The target is the protein archease from Thermodesulfobacteriota.

Target sequence: MKRYEFIKHTADIGIKVYGKDKKSLFLNAAYAFFALITDLKTVTPKKEIKLEVKGQDLEDLFFNWLDELLFLFDTKGFVGCEITIEKLEQKKILAKIKGENFNPQKHPLNACIKAVTYHNFKVNHIDDRFQAQVIFDI

Starting nanobody, numbered sequentially along the chain: QVQLVESGGGLVQAGGSLRLSCAASGSTFSIITTGWYRQAPGKERELVAAITSIRDRTYYADSVKGRFTISRDNAKNTVYLQMNSLKPEDTAVYYCAASVIPGIVGYWGQGTQVTVSS

None of these binders has been made or tested, so every structure and binding effect is a prediction.

The first step is Arg55Leu, in the binder's CDR2 loop, where the arginine forms a salt bridge with the target's Asp67. Of the two, the variant and its parent (the best design so far), the parent is by far the better predicted binder. The variant cannot be placed on the target with confidence. Perhaps a greasy side chain makes a poor neighbor for an acidic one.

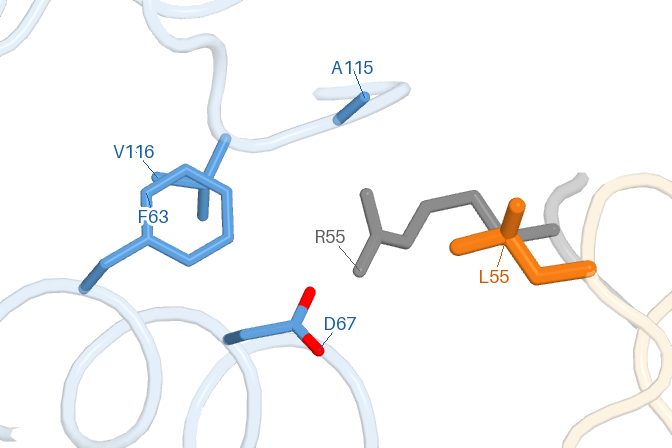
Arg55Leu near the target's Phe63 and Asp67, with the old side chain in gray, the new one in orange and target residues in blue. Only one of the repeated predictions is pictured each time, with dashes for its possible hydrogen bonds; the text follows the consensus of the predictions, so the two can differ.

Next, Thr52Ser removes a methyl group from a CDR2 residue that rests against the target's Phe71. Predicted affinity goes down, and the threonine stays. No reliable binding arrangement emerges, so we can only guess that the methyl helps with packing or with shaping the loop.

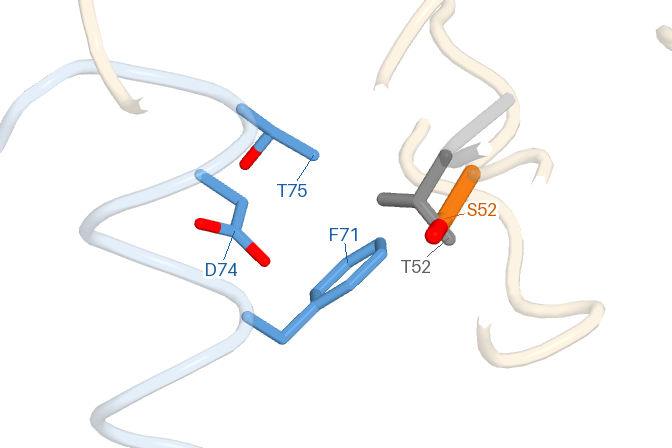
Thr52Ser beside the target's Phe71, Asp74 and Thr75.

Thr58Gly and Tyr59Trp arrive together in CDR2. The threonine only grazes the target's Phe71, while the tyrosine lies against both Phe71 and Lys76. The computed verdict on binding: improved, making this the new parent.

Gly58 remains marginal, but Trp59 keeps the tyrosine's partners and adds the target's Thr75. The binder's Leu47, Ala50 and Arg55 gain packing against Lys76, Thr75 and Phe71 respectively, while its Ile32, Thr52 and Ile54 let go of Asp74, Phe71 and Lys114. The larger ring plausibly covers this helical surface better, although either change could be responsible.

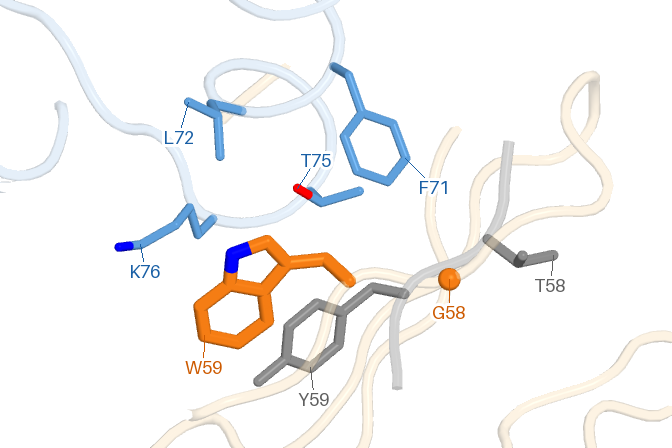
Thr58Gly and Tyr59Trp with the target's Phe71, Thr75 and Lys76.

Arg57Phe replaces a CDR2 arginine that makes salt bridges to the target's Asp67 and Glu68 and leans on Phe71. Between parent and variant, the prediction favors the parent by a wide margin. The variant finds no convincing fit, possibly because a ring cannot stand in for a positive charge beside two acids.

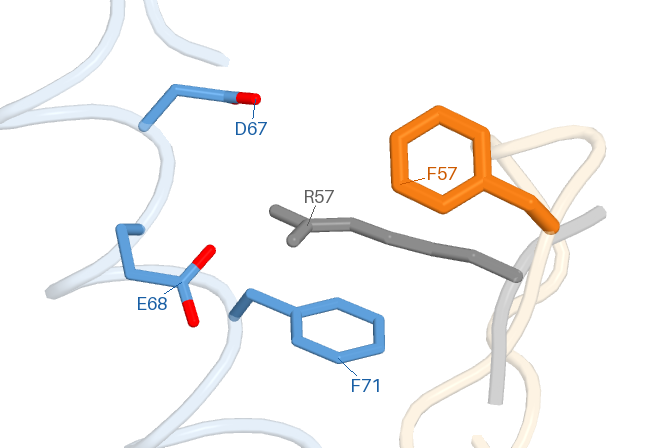
Arg57Phe with the target's Asp67, Glu68 and Phe71.

Arg55Ile returns to the neighboring arginine, which in this parent pairs with the target's Asp67 and Asp74 and touches Phe71. Expected affinity falls, so the change is dropped. Isoleucine hardly reaches Asp67, and the binder's Ile54 regains the target's Lys114 as its Leu47 loses Lys76. As with leucine, hydrophobic bulk seems ill suited to this acidic patch.

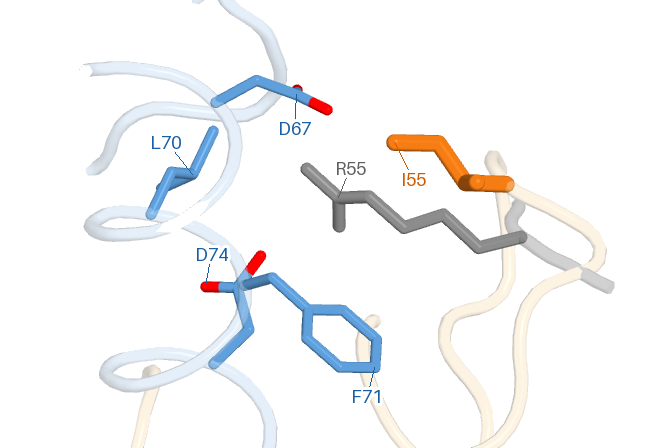
Arg55Ile among the target's Asp67, Phe71 and Asp74.

Arg55Gly removes that same side chain altogether, along with its salt bridges and packing. The verdict on predicted binding: about steady, and the parent is retained. Glycine makes no lasting contact. The binder's Ile32, Ile54 and Ile101 pick up the target's Asp74, Lys114 and Phe102, while its Leu47 and Ile104 lose Lys76 and Phe102.

So the salt bridges look dispensable here. Glycine may let the loop settle in a compensating way that leucine and isoleucine do not.

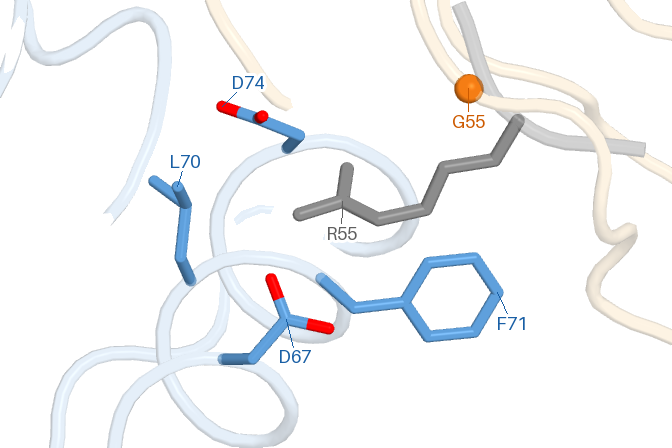
Arg55Gly with the target's Asp67, Leu70, Phe71 and Asp74.

Over in CDR3, Gly103Trp enlarges a residue that just brushes the target's Phe73, Asp74, Gly77 and Phe102. The better modelled binder of the pair is the parent, by a long way. Tryptophan does settle against the target's Phe73, Lys76 and Gly77, but the binder's Ile104 loses Phe102. The loop may need glycine's small size or backbone freedom.

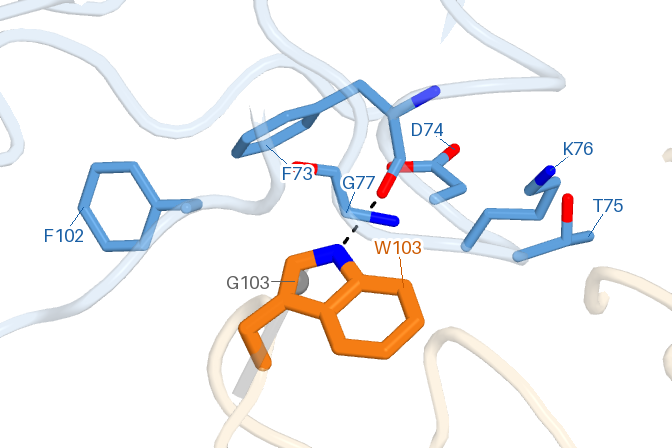
Gly103Trp near the target's Phe73, Lys76, Gly77 and Phe102.

Arg55Leu and Arg57Leu swap both CDR2 arginines, which between them engage the target's Asp67, Glu68, Asp74 and Phe71. Predicted affinity drops sharply, and neither change is kept. There is no trustworthy complex to inspect, but facing an acidic patch with two oily side chains is a likely cause.

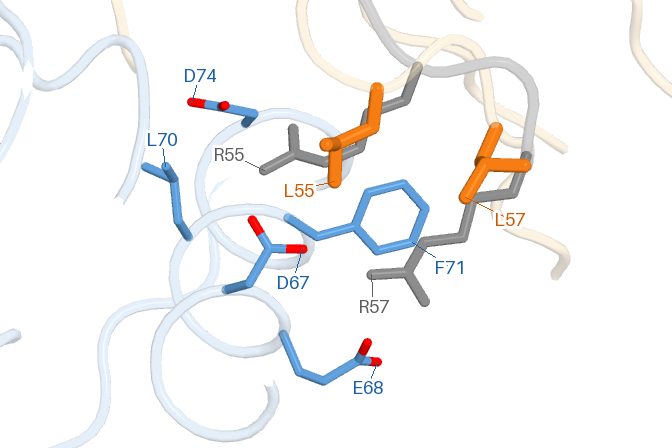
Arg55Leu and Arg57Leu laid onto the parent's pose, with the target's Asp67, Glu68, Phe71 and Asp74.

Pro102Ser and Ile104Leu alter CDR3, where the proline touches the target's Phe73 and the isoleucine its Phe102 and Pro104. Binding, as computed: essentially unchanged, so the parent stays. Both new residues preserve those contacts, and serine adds a hydrogen bond to the target's Asp74. That bond may merely replace one to water, or the two changes may offset each other.

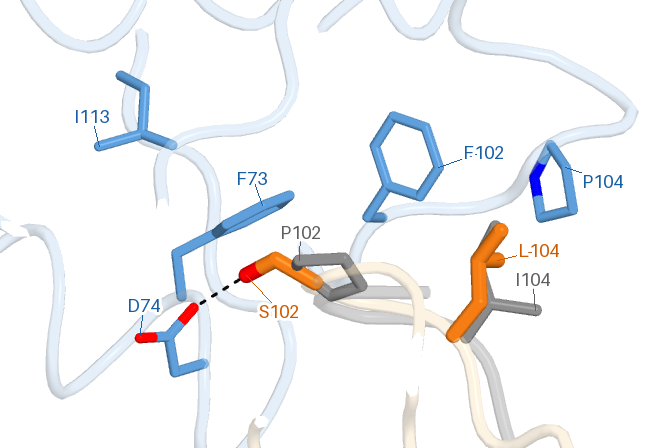
Pro102Ser and Ile104Leu with the target's Phe73, Asp74, Phe102 and Pro104.

Gly58His puts a side chain back at a CDR2 position that only skims the target's Phe71. Of the two designs, the parent is expected to bind better. Histidine scarcely meets Phe71 either, but the surroundings change. The binder's Ile32, Thr52 and Ile54 recover their starting contacts, its Ala50 and Arg55 lose their packing, and its Thr33 loses a hydrogen bond to the backbone of the target's Asp74. This partial reversal suggests that glycine helps the loop adopt its newer fit.

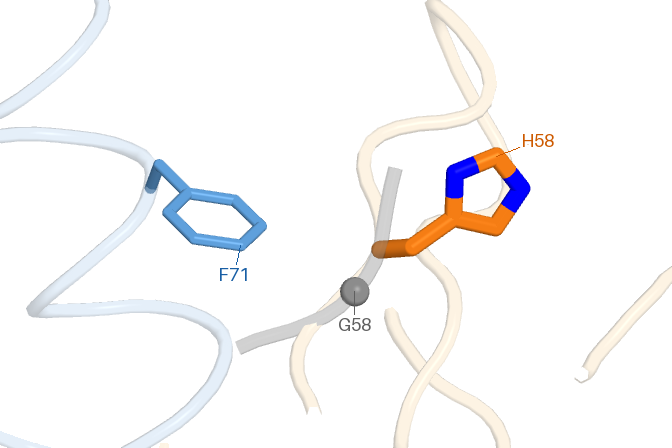
Gly58His beside the target's Phe71.

Arg57Asn offers a short, neutral, polar side chain in place of the arginine that spans the target's Asp67, Glu68 and Phe71. Modelled affinity declines, and the arginine remains. Asparagine makes only faint contact with Phe71, though the binder's Arg55 now reaches Glu68 and its Thr52 meets Phe71. Polarity alone appears insufficient: position 57 probably needs length and positive charge.

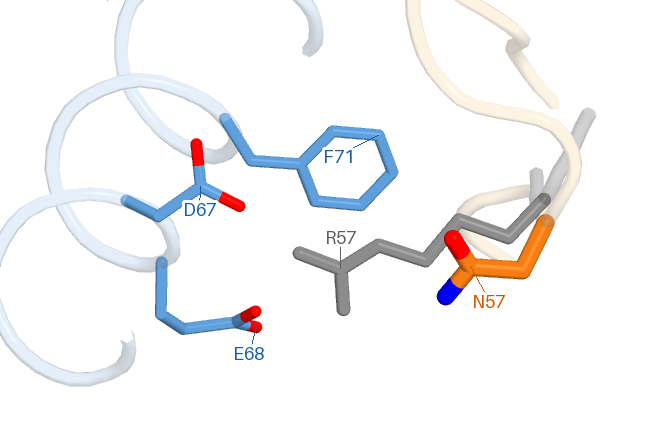
Arg57Asn with the target's Asp67, Glu68 and Phe71.

Gly103Arg revisits the CDR3 glycine that sits lightly by the target's Phe73, Asp74, Gly77 and Phe102. The predicted effect on binding: worsened, so glycine is kept. Arginine hydrogen bonds to the target's backbone at Phe73, Asp74 and Thr75 and packs broadly around them, and the binder's Pro102 reaches Cys112. However, the binder's Ile104 loses both its partners. Like tryptophan, arginine seems to win contacts at its neighbor's expense.

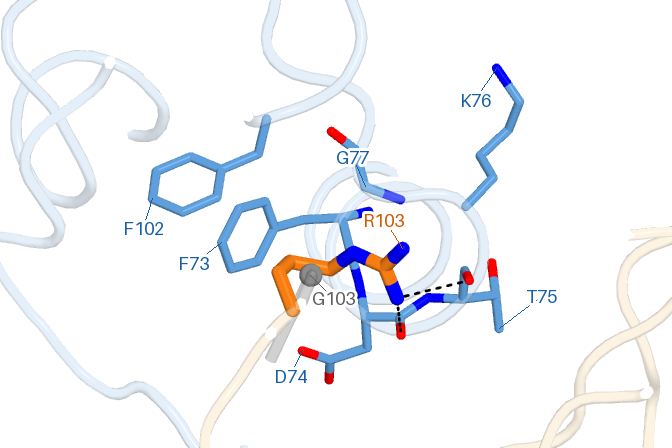
Gly103Arg among the target's Phe73, Asp74, Thr75 and Phe102.

Ile32Gln changes a CDR1 residue that has no stable contact with the target in this parent. Of the two, the variant is the better predicted binder, and it becomes the parent. Glutamine has no stable contact either, though the binder's Thr52 and Pro102 now press against the target's Asp74. The effect may be indirect, and the contacts do not really explain it.

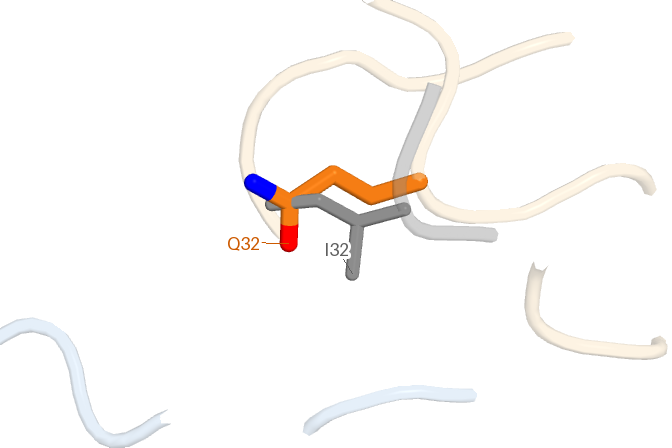
Ile32Gln, with no target residue close enough to be drawn.

Ala50Leu adds bulk where a CDR2 alanine meets the target's Thr75. Computed affinity goes down, leaving the parent in place. Leucine still touches Thr75, but the binder shifts. Its Thr33 trades the backbone hydrogen bond for simple packing on the target's Asp74 and loses Thr75, while its Leu47 leaves Lys76. Its Ile54 and Ile101 regain their starting contacts, apparently too little compensation. The space probably suits only a small residue.

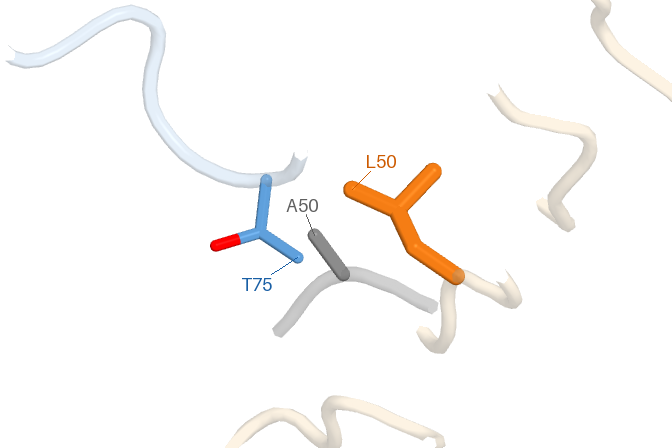
Ala50Leu beside the target's Thr75.

Ile104Val trims a carbon from the CDR3 residue lying against the target's Phe102 and Pro104. The modelled binding verdict: improved, and the change is kept. Valine holds on to Pro104, while the binder's Ile101 takes over Phe102. The shorter side chain may let the two residues share this hydrophobic patch more comfortably.

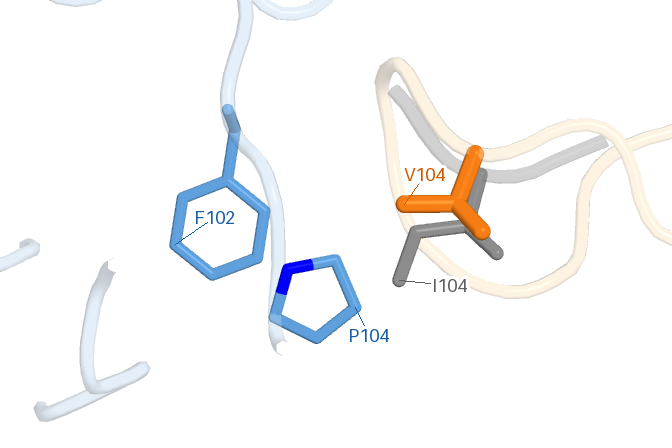
Ile104Val with the target's Phe102 and Pro104.

That variant is the best design overall. It carries Ile32Gln, Thr58Gly, Tyr59Trp and Ile104Val, has a confidently modelled interface, and is predicted to bind far better than the starting nanobody.

Final sequence: QVQLVESGGGLVQAGGSLRLSCAASGSTFSIQTTGWYRQAPGKERELVAAITSIRDRGWYADSVKGRFTISRDNAKNTVYLQMNSLKPEDTAVYYCAASVIPGVVGYWGQGTQVTVSS

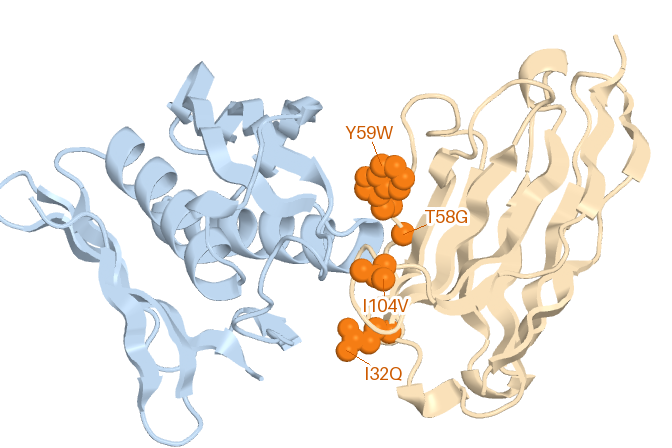
The whole final complex, with the target in pale blue, the binder in pale orange and the side chains that differ from the start as orange spheres.

So what does this archease want from a binder? Along its helical stretch from Asp67 to Lys76, the predictions favor positive charge next to aromatic packing. The binder's Arg57 pairs with the target's Glu68 and rests on Phe71, and every replacement tried does worse. The binder's Arg55 pairs with Asp67 and can give way to glycine, but leucine and isoleucine are best avoided there. Its Trp59, favored together with Gly58, covers the target's Phe71, Thr75 and Lys76.

Around the target's Asp74 and Thr75, the predictions prefer a close fit from the binder: a small alanine at 50, threonine at 52, and Thr33 hydrogen bonding to the target's backbone. Nearby at 32, glutamine is preferred to isoleucine.

In CDR3, they favor modest hydrophobic residues, with Ile101, Pro102 and Val104 meeting the target's Phe102, Phe73 and Pro104 respectively. Large side chains at binder positions 50, 58 and 103 are disfavored, even when they bring new contacts.